# Nanobody design against a bacterial metal-sulfur cluster biosynthetic enzyme

Target sequence: MEKEEAMNIDSLPENLISVFSEVKHPAIASSLIDLGIIRDVTVDARTVRVTFAFPFPDIPIEDVLVSSIADPIRKLGYEIEHAIEVMTDQERDEFLRLETEGWQGL

Starting nanobody, numbered sequentially: QVQLQESGGGLVQAGGSLRLSCTASGRTSSLPNRGWFRQAPGKEREFVATVDLILDTTDYADSVKGRFTISRDNAKNTVYLQMNSLKPEDTAVYYCAAATPYRYLTAEYAEYWGQGTQVTVSS

A model of the two together, with the target as the first chain:
Amino acid sequence: MEKEEAMNIDSLPENLISVFSEVKHPAIASSLIDLGIIRDVTVDARTVRVTFAFPFPDIPIEDVLVSSIADPIRKLGYEIEHAIEVMTDQERDEFLRLETEGWQGL
Amino acid sequence: QVQLQESGGGLVQAGGSLRLSCTASGRTSSLPNRGWFRQAPGKEREFVATVDLILDTTDYADSVKGRFTISRDNAKNTVYLQMNSLKPEDTAVYYCAAATPYRYLTAEYAEYWGQGTQVTVSS
């Protein structure tokens, strides 16, 4: 029986769940979780580790996206570490679909 | 549908000034990278200036630094290019461009282009 490591935001402390559910993309009205930008979150004692997934390497808004999560987490008294991954083609296609839906009502 | 419309081009003497405008319409909230390119006859389109509306940062081609300034009016969804100390080599069609926040604005990554506005600088 392998220990599962699937991302499960609902298993985090409620104050952390609030951060991940409420932080929105700066350009569209969707949360980073809903867009698939937040891939993996773990908490070990007082350290939160977040994996970000971006549609391309070296994106211009990387620091804005990371800080939008990291700053609230630090304000809650946690240390934060992060890693950055690039989406696969399939993940990117889904991200672009979700992004289009995020602004089609405007 | 996204549309970019340039205006403000014209004929000006060397040393003069012009201000170009680019007004965006349609679903532009996902296109925060805005900028200007230009193309002189027989030459390839070249980068002039960019502004990132999320980061509030600007960048300029070396040939225009200190003479051109890019700015914006978010309420009008408009970016401007103030061109001072114009030289005959600034003569070109100037194009407005826009791109997603996930790519730097280059000729390759620009997703939308305006129709262009002619700037002619006489000696």
């Amino acid at each position: 029986m392998e220990k599962e490591e699937a991302m499960n935001i609902d298993s985090l402390p409620e104050n952390l769940i609030s951060v991940f559910s409420e932080v929105k993309h700066p350009a569209i009205a969707s949360s980073l979780i809903d867009l698939g930008i937040i891939r993996d979150v773990t908490v070990d004692a007082r350290t939160v580790r977040v994996t970000f997934a971006f549609p391309f390497p070296d994106i211009p808004i990387e620091d804005v996206l990371v800080s939008s999560i990291a700053d609230p987490i630090r304000k809650l008294g946690y240390e934060i570490e992060h890693a950055i991954e690039v989406m696969t083609d399939q993940e990117r296609d889904e991200f672009l679909r979700l992004e289009t839906e995020g602004w089609q009502g405007l | 549908q996204v549309q970019l419309q340039e205006s403000g081009g014209g004929l000006v003497q060397a040393g003069g000034s012009l201000r170009l405008s680019c007004t965006a319409s349609g679903r532009t909230s996902s296109l925060p990278n805005r900028g200007w390119f230009r193309q002189a006859p027989g030459k390839e389109r070249e980068f002039v200036a960019t502004v990132d509306l999320i980061l509030d940062t600007t960048d300029y081609a070396d040939s225009v630094k200190g003479r051109f300034t890019i700015s914006r009016d978010n309420a009008k969804n408009t970016v401007y290019l103030q061109m001072n100390s114009l030289k005959p080599e600034d003569t070109a069609v100037y194009y407005c461009a826009a791109a997603t926040p996930y790519r730097y604005l280059t000729a390759e990554y620009a997703e939308y282009w305006g129709q262009g506005t002619q700037v002619t600088v006489s000696s």

All structures and binding effects described here, however plausible, were computed rather than measured.

## CDR3 and CDR1

Round 1 introduced p.Tyr102Gln in CDR3, which scored below the starting design. The mutation exchanged an aromatic ring for a flexible amide, but neither version had a reliable pose, so contacts could not explain the loss. The start remained the working design.

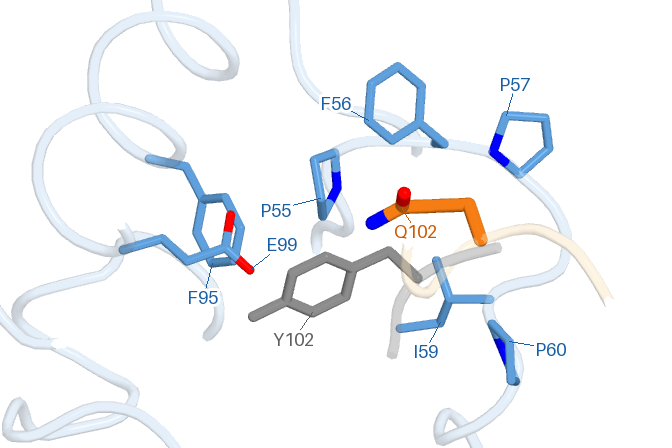
The p.Tyr102Gln site with target Pro55, Phe56, Phe95 and Glu99, the old side chain in gray, the new in orange and target residues in blue. Throughout, dashed lines are the polar contacts of just the one model drawn; a bond that most other predictions lack is treated as absent in the text.

In round 2, p.Leu31Phe and p.Pro32Met in CDR1 brought a large predicted gain and were carried forward. A credible pose emerged, with binder Phe31 against target Ala27, Ile28, Glu99 and Trp103, while Met32 made no consistent contact. The ring may have suited this largely nonpolar patch, or removing proline may have freed the loop; the pair could not be separated.

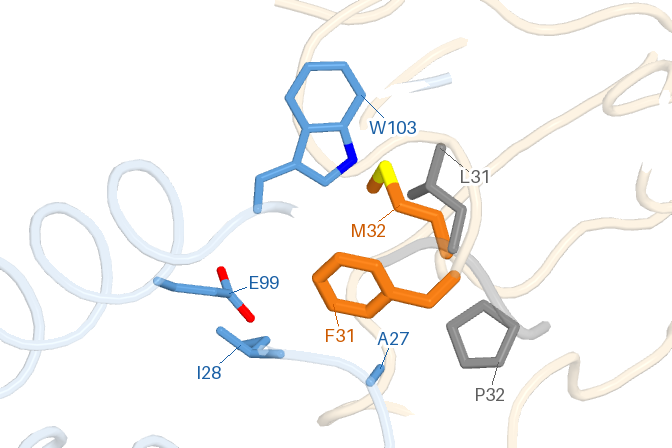
The p.Leu31Phe and p.Pro32Met mutations with target Ala27, Ile28, Glu99 and Trp103.

Round 3, p.Arg103Gly in CDR3, gave a much poorer predicted binder. The arginine had rested on target Phe56, and without it the pose became uncertain. Its long side chain probably covered the ring in a way glycine could not, and glycine may also have loosened the loop.

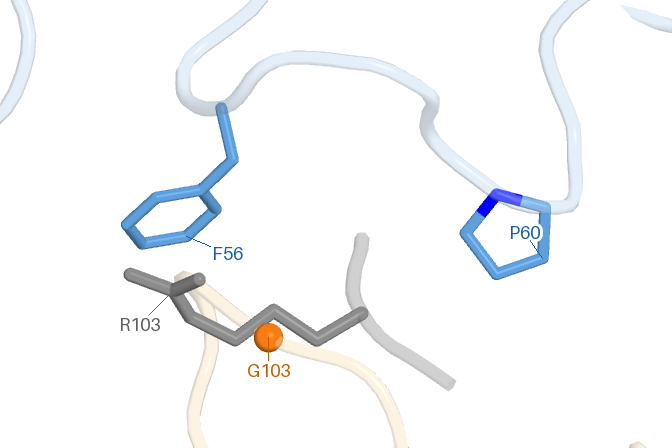
The p.Arg103Gly variant laid onto the earlier pose, with target Phe56 and Pro60.

Round 4 combined p.Gly26Asn and p.Thr28Glu in CDR1 with p.Thr100Arg in CDR3, and scored far below the working design. Binder Thr28 had lain against target Thr100, while binder Gly26 and Thr100 had grazed target Trp103 and Phe56, respectively. No dependable pose remained. Larger polar or charged groups may have fitted poorly at these margins.

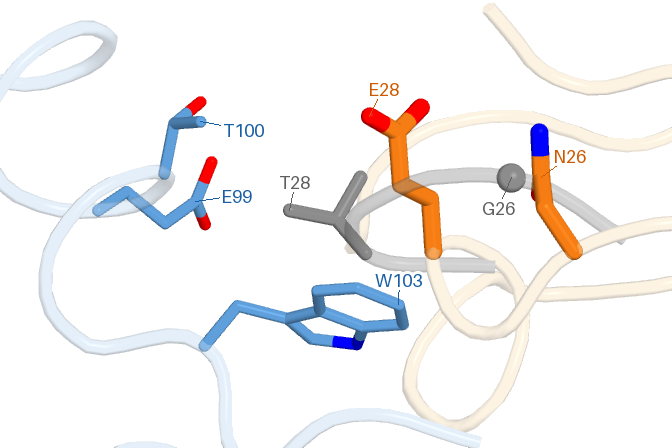
The p.Thr28Glu and p.Gly26Asn mutations laid onto the earlier pose, with target Glu99, Thr100 and Trp103.

With p.Pro101Asn and p.Arg103Ile in CDR3, round 5 produced a large predicted loss. Binder Pro101 had lightly touched target Pro60 and Ile61, and Arg103 had covered target Phe56. The variant could not be placed reliably, perhaps because the loop needed proline's rigidity, arginine's reach or both.

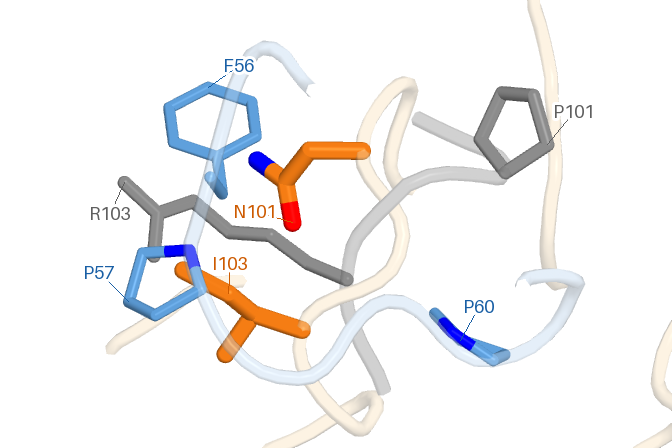
The p.Arg103Ile and p.Pro101Asn mutations laid onto the earlier pose, with target Phe56, Pro57 and Pro60.

Round 6 paired p.Gly26Trp in CDR1 with p.Tyr102Arg in CDR3 and also scored far below the working design. Whereas binder Gly26 had only brushed target Trp103, Tyr102 had hydrogen-bonded to target His25 and Glu99 and nestled among Pro55, Phe56, Ile59, Ile61, Phe95 and Glu99. The pose was lost. Such a pocket seemed suited to a ring with a polar tip rather than a flexible cation, though the added tryptophan may have contributed.

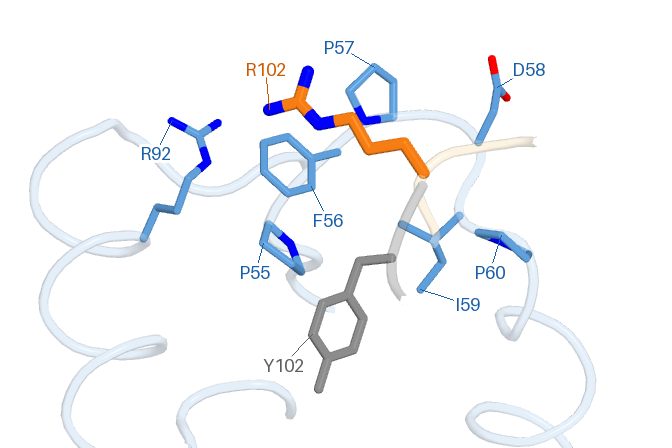
The p.Tyr102Arg mutation laid onto the earlier pose, with target Pro55, Phe56, Asp58 and Ile59.

## CDR2 and the neighboring loops

In round 7, p.Gly26Val in CDR1 and p.Leu55Met in CDR2 made a poorer predicted binder. Binder Met55 kept leucine's packing against target Pro60 and Ile61. Val26, however, lost the light touch on target Trp103, and binder Arg27 left target Thr100. This suggested that a branched residue in place of glycine had disturbed CDR1, although neither mutation was tested alone.

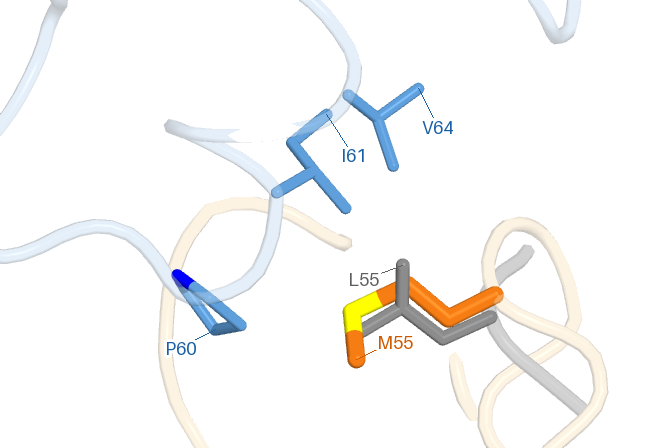
The p.Leu55Met site with target Pro60, Ile61 and Val64.

Round 8 brought p.Ser30Tyr and p.Phe31Tyr in CDR1 together with p.Ile54Met in CDR2, for a large predicted loss. Binder Ser30 had skimmed target Trp103, Phe31 had occupied the patch around target Ala27 and Ile28, and Ile54 had met target Pro26, Ala27 and Ile61. No trustworthy pose survived. Crowding at position 30 or loss of isoleucine's compact shape was plausible, but no single mutation could be blamed.

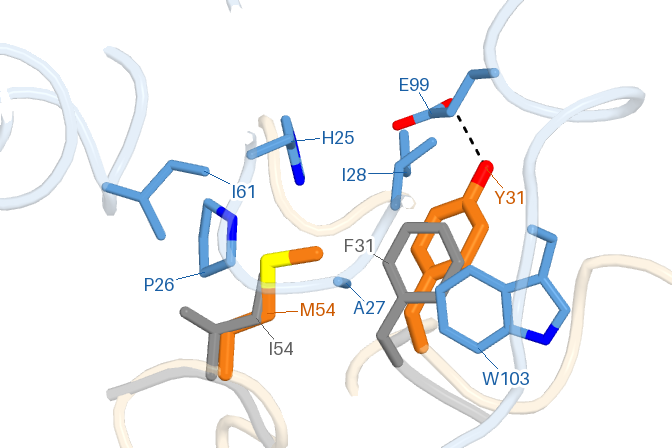
The p.Phe31Tyr and p.Ile54Met mutations with target Pro26, Ala27, Ile28, Ile61 and Trp103.

The round 9 variant, p.Thr28Val in CDR1 plus p.Tyr102Asn in CDR3, scored far below the working design. It had no settled pose. Valine kept the shape of binder Thr28, which had touched target Thr100, but lacked its hydroxyl. Asparagine was the more drastic change, probably too short to fill the tyrosine pocket while reaching target His25 and Glu99.

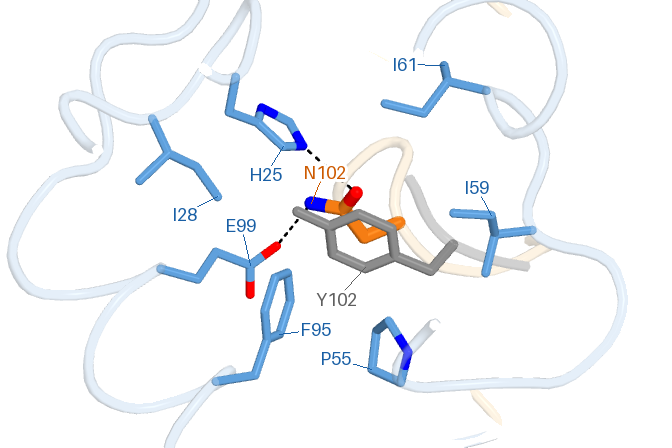
The p.Tyr102Asn site with target His25, Pro55, Ile61, Phe95 and Glu99.

Round 10, p.Leu53Phe in CDR2, yielded a better predicted binder, which became the working design. Neither leucine nor phenylalanine held a lasting contact with the target, and binder Leu55 actually lost its packing on target Pro60. The contacts did not explain the gain; an effect on loop shape was one possibility.

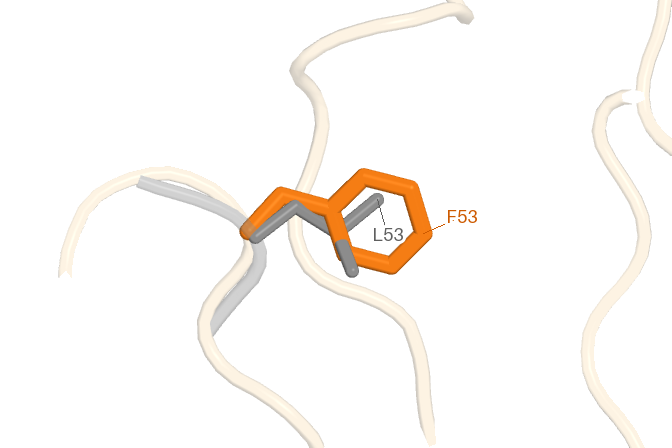
The p.Leu53Phe site, with no target residue close enough to be drawn.

Round 11 added p.Ser30Gly and p.Asn33Ile in CDR1 and p.Leu55Ala in CDR2, scored above the working design and replaced it. Binder Ser30 had by then been hydrogen-bonded to target Trp103 and in contact with Leu106; glycine merely grazed Glu99 and Trp103. Binder Ala55 traded leucine's packing on target Ile61 for faint contact with Pro60, Ile61 and Val64. Position 33 stayed off the interface.

The neighboring contacts shifted. Binder Thr28 exchanged packing on target Trp103 for a backbone hydrogen bond to it, and Ser29 settled against target Thr100 and Trp103. Binder Arg27 and Phe31 left target Thr100 and Ala27, respectively. The mutations may jointly have let CDR1 reseat itself.

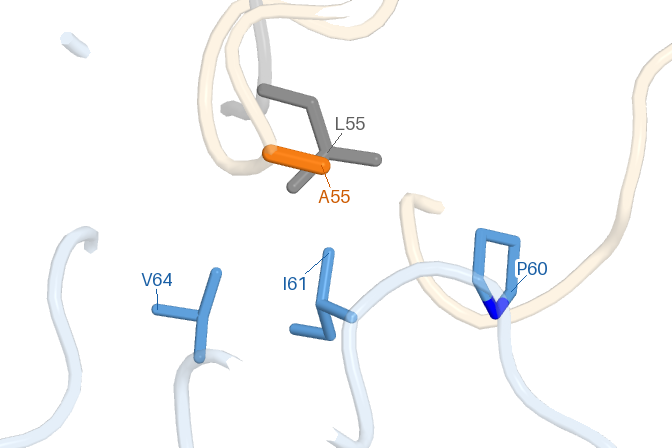
The p.Leu55Ala site with target Pro60, Ile61 and Val64.

## Around target Trp103 and Ile61

In round 12, p.Ser29Thr in CDR1 with p.Ile54His in CDR2 caused a large predicted loss. Binder Ser29 had sat against target Thr100 and Trp103, and Ile54 among target Pro26, Ile61, Val64 and Leu106. The pose became unreliable. Polar histidine probably suited that hydrophobic patch poorly, and threonine's extra methyl may have crowded CDR1.

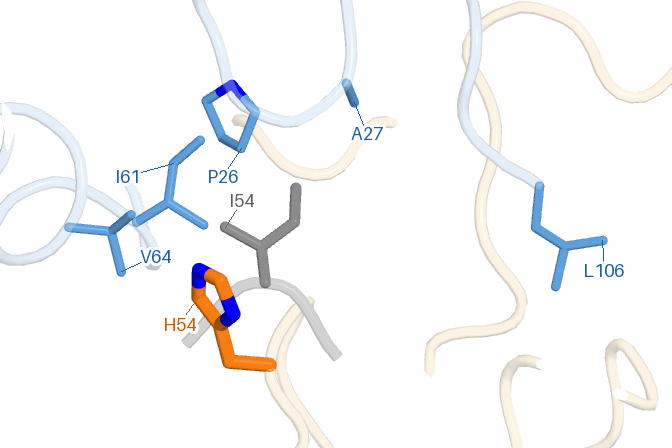
The p.Ile54His site with target Pro26, Ile61, Val64 and Leu106.

Round 13, p.Ser29Ala in CDR1 with p.Asp52Asn in CDR2, scored far below the working design. Binder Asn52 brushed target Pro60 and Ile61 as aspartate had, while Ala29 kept target Trp103 but lost Thr100. Binder Thr28 lost its backbone hydrogen bond, Met32 moved from target Trp103 to Gly105, Ile33 reached target Pro60, and Tyr102 stopped packing on target His25. Removing either the serine hydroxyl or the aspartate charge might have shifted the loops.

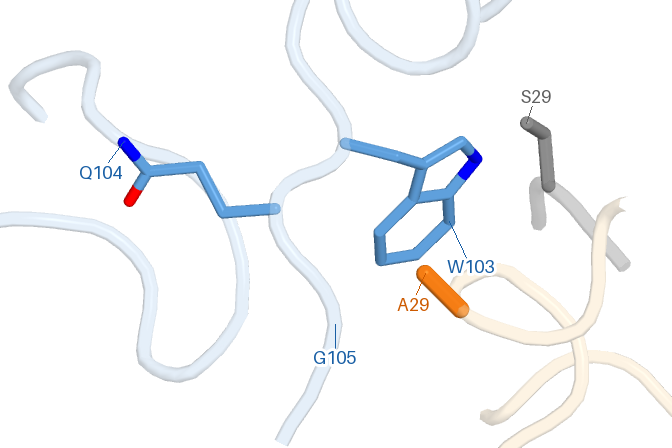
The p.Ser29Ala site with target Trp103, Gln104 and Gly105, the old binder laid onto the new pose.

Round 14 tested p.Ser29Asp alone and gave a much poorer predicted binder. This CDR1 position again retained target Trp103 and lost target Thr100. A larger, charged group was probably hard to accommodate beside a helix that also carried target Glu99.

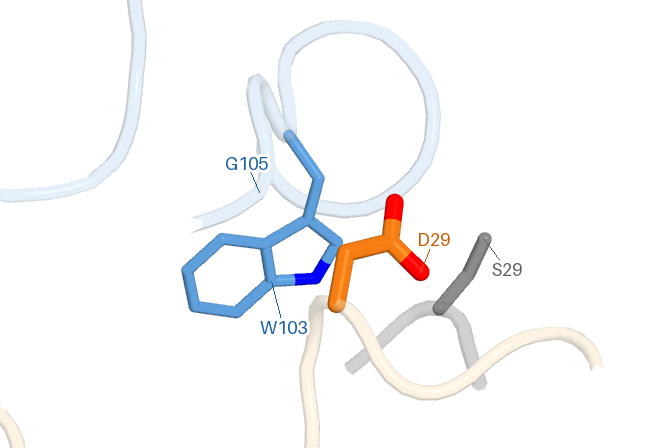
The p.Ser29Asp site with target Trp103 and Gly105, the old binder laid onto the new pose.

A large predicted loss followed p.Ile54Val in CDR2 and p.Pro101Lys in CDR3 in round 15. No convincing pose remained. Valine may have underfilled the patch around target Pro26, Ile61 and Val64, while lysine replaced a rigid binder proline that had been resting on target Trp103. Either could have mattered.

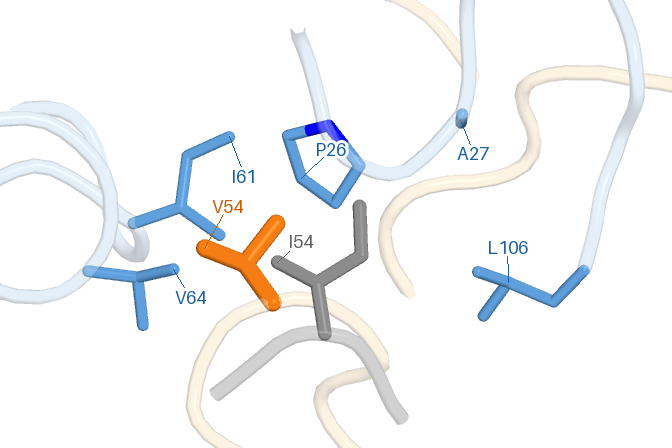
The p.Ile54Val mutation laid onto the earlier pose, with target Pro26, Ile61, Val64 and Leu106.

In round 16, p.Ser29Phe in CDR1 scored far below the working design. The ring touched target Trp103, but the contact with target Thr100 disappeared, as did the backbone hydrogen bond from binder Thr28. Together with the alanine, threonine and aspartate variants, this suggested a need for both serine's small size and its neutral hydroxyl.

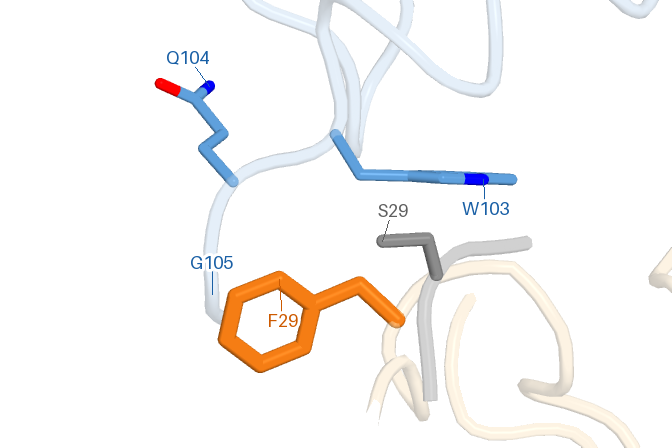
The p.Ser29Phe site with target Trp103, Gln104 and Gly105, the old binder laid onto the new pose.

## The tyrosine pocket and the interface rim

Round 17 made p.Tyr102His and p.Tyr104Asn in CDR3, with a large predicted loss. Binder His102 preserved the hydrogen bonds to target His25 and Glu99 and most of the packing, except that on His25. Asn104 only skimmed target Asp58 and Pro60, where tyrosine had lain against Pro60. Binder Thr28 also lost its backbone bond to target Trp103, and Ile54 left target Val64. The pocket's hydrogen bonds were apparently insufficient with less aromatic surface around them.

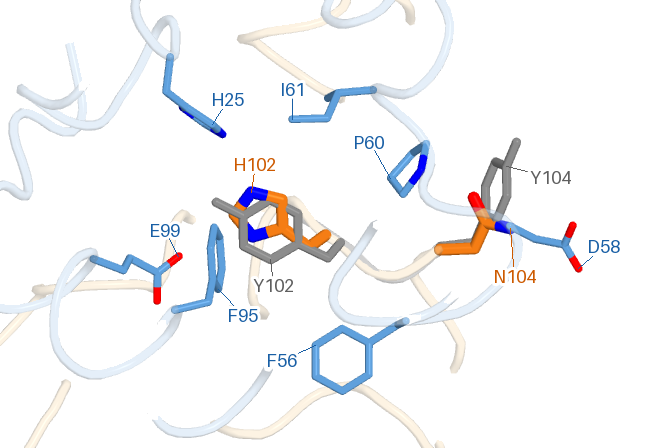
The p.Tyr102His and p.Tyr104Asn mutations with target His25, Phe56, Pro60 and Glu99.

Round 18 combined p.Phe31Tyr in CDR1 with p.Ala107Glu in CDR3, giving a better predicted binder that was kept. Binder position 31 only grazed target Trp103 before and after, and position 107 stayed clear of the target. Binder Tyr102 gained packing on target Ile59. Added polarity may have suited these peripheral sites, but their own contacts did not account for the gain. Tyr31, also present in round 8, was thus tolerated in this setting.

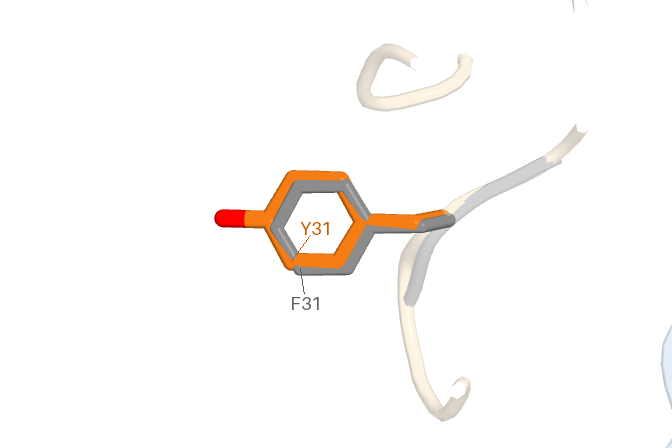
The p.Phe31Tyr site, with no target residue close enough to be drawn.

## The whole interface

The round 18 design was the best overall, a far better predicted binder than the start, with a confidently modelled interface. It carried p.Ser30Gly, p.Leu31Tyr, p.Pro32Met, p.Asn33Ile, p.Leu53Phe, p.Leu55Ala and p.Ala107Glu.

Final sequence: QVQLQESGGGLVQAGGSLRLSCTASGRTSGYMIRGWFRQAPGKEREFVATVDFIADTTDYADSVKGRFTISRDNAKNTVYLQMNSLKPEDTAVYYCAAATPYRYLTEEYAEYWGQGTQVTVSS

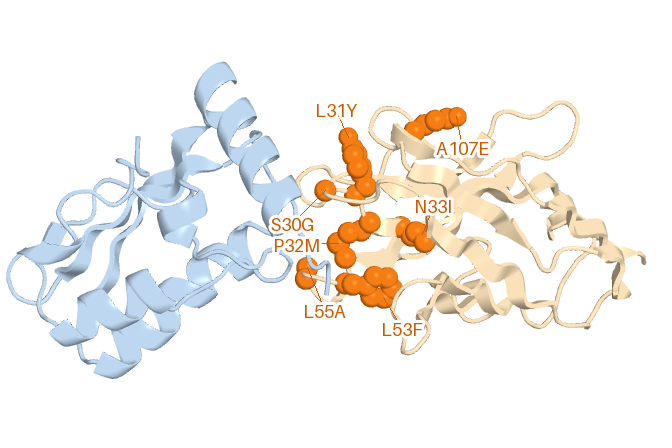
The final complex, target in pale blue and binder in pale orange, with side chains that differ from the start as orange spheres.

The predictions favored an interface centered on binder Tyr102, its ring enclosed by target Pro55, Phe56, Ile59, Ile61 and Phe95, with hydrogen bonds to His25 and Glu99. Beside it, they favored long Arg103 over target Phe56, aromatic Tyr104 on target Pro60 and rigid Pro101 against target Trp103. That tryptophan also received binder Met32 and the small, neutral Ser29, which touched target Thr100 as well. Hydrophobic Ile54 suited target Pro26, Ile61 and Val64, while framework Lys76 met target Leu106.

The predictions disfavored replacing binder Ser29, Tyr102 or Arg103, each of which suffered from a single mutation. Changes to Gly26, Thr28, Ile54, Pro101 and Tyr104 also scored poorly, but only in combinations, so that evidence was weaker. The gains came instead from neighboring positions, including small residues at 30 and 55 and phenylalanine at 53, which probably helped position the loops that made the main contacts.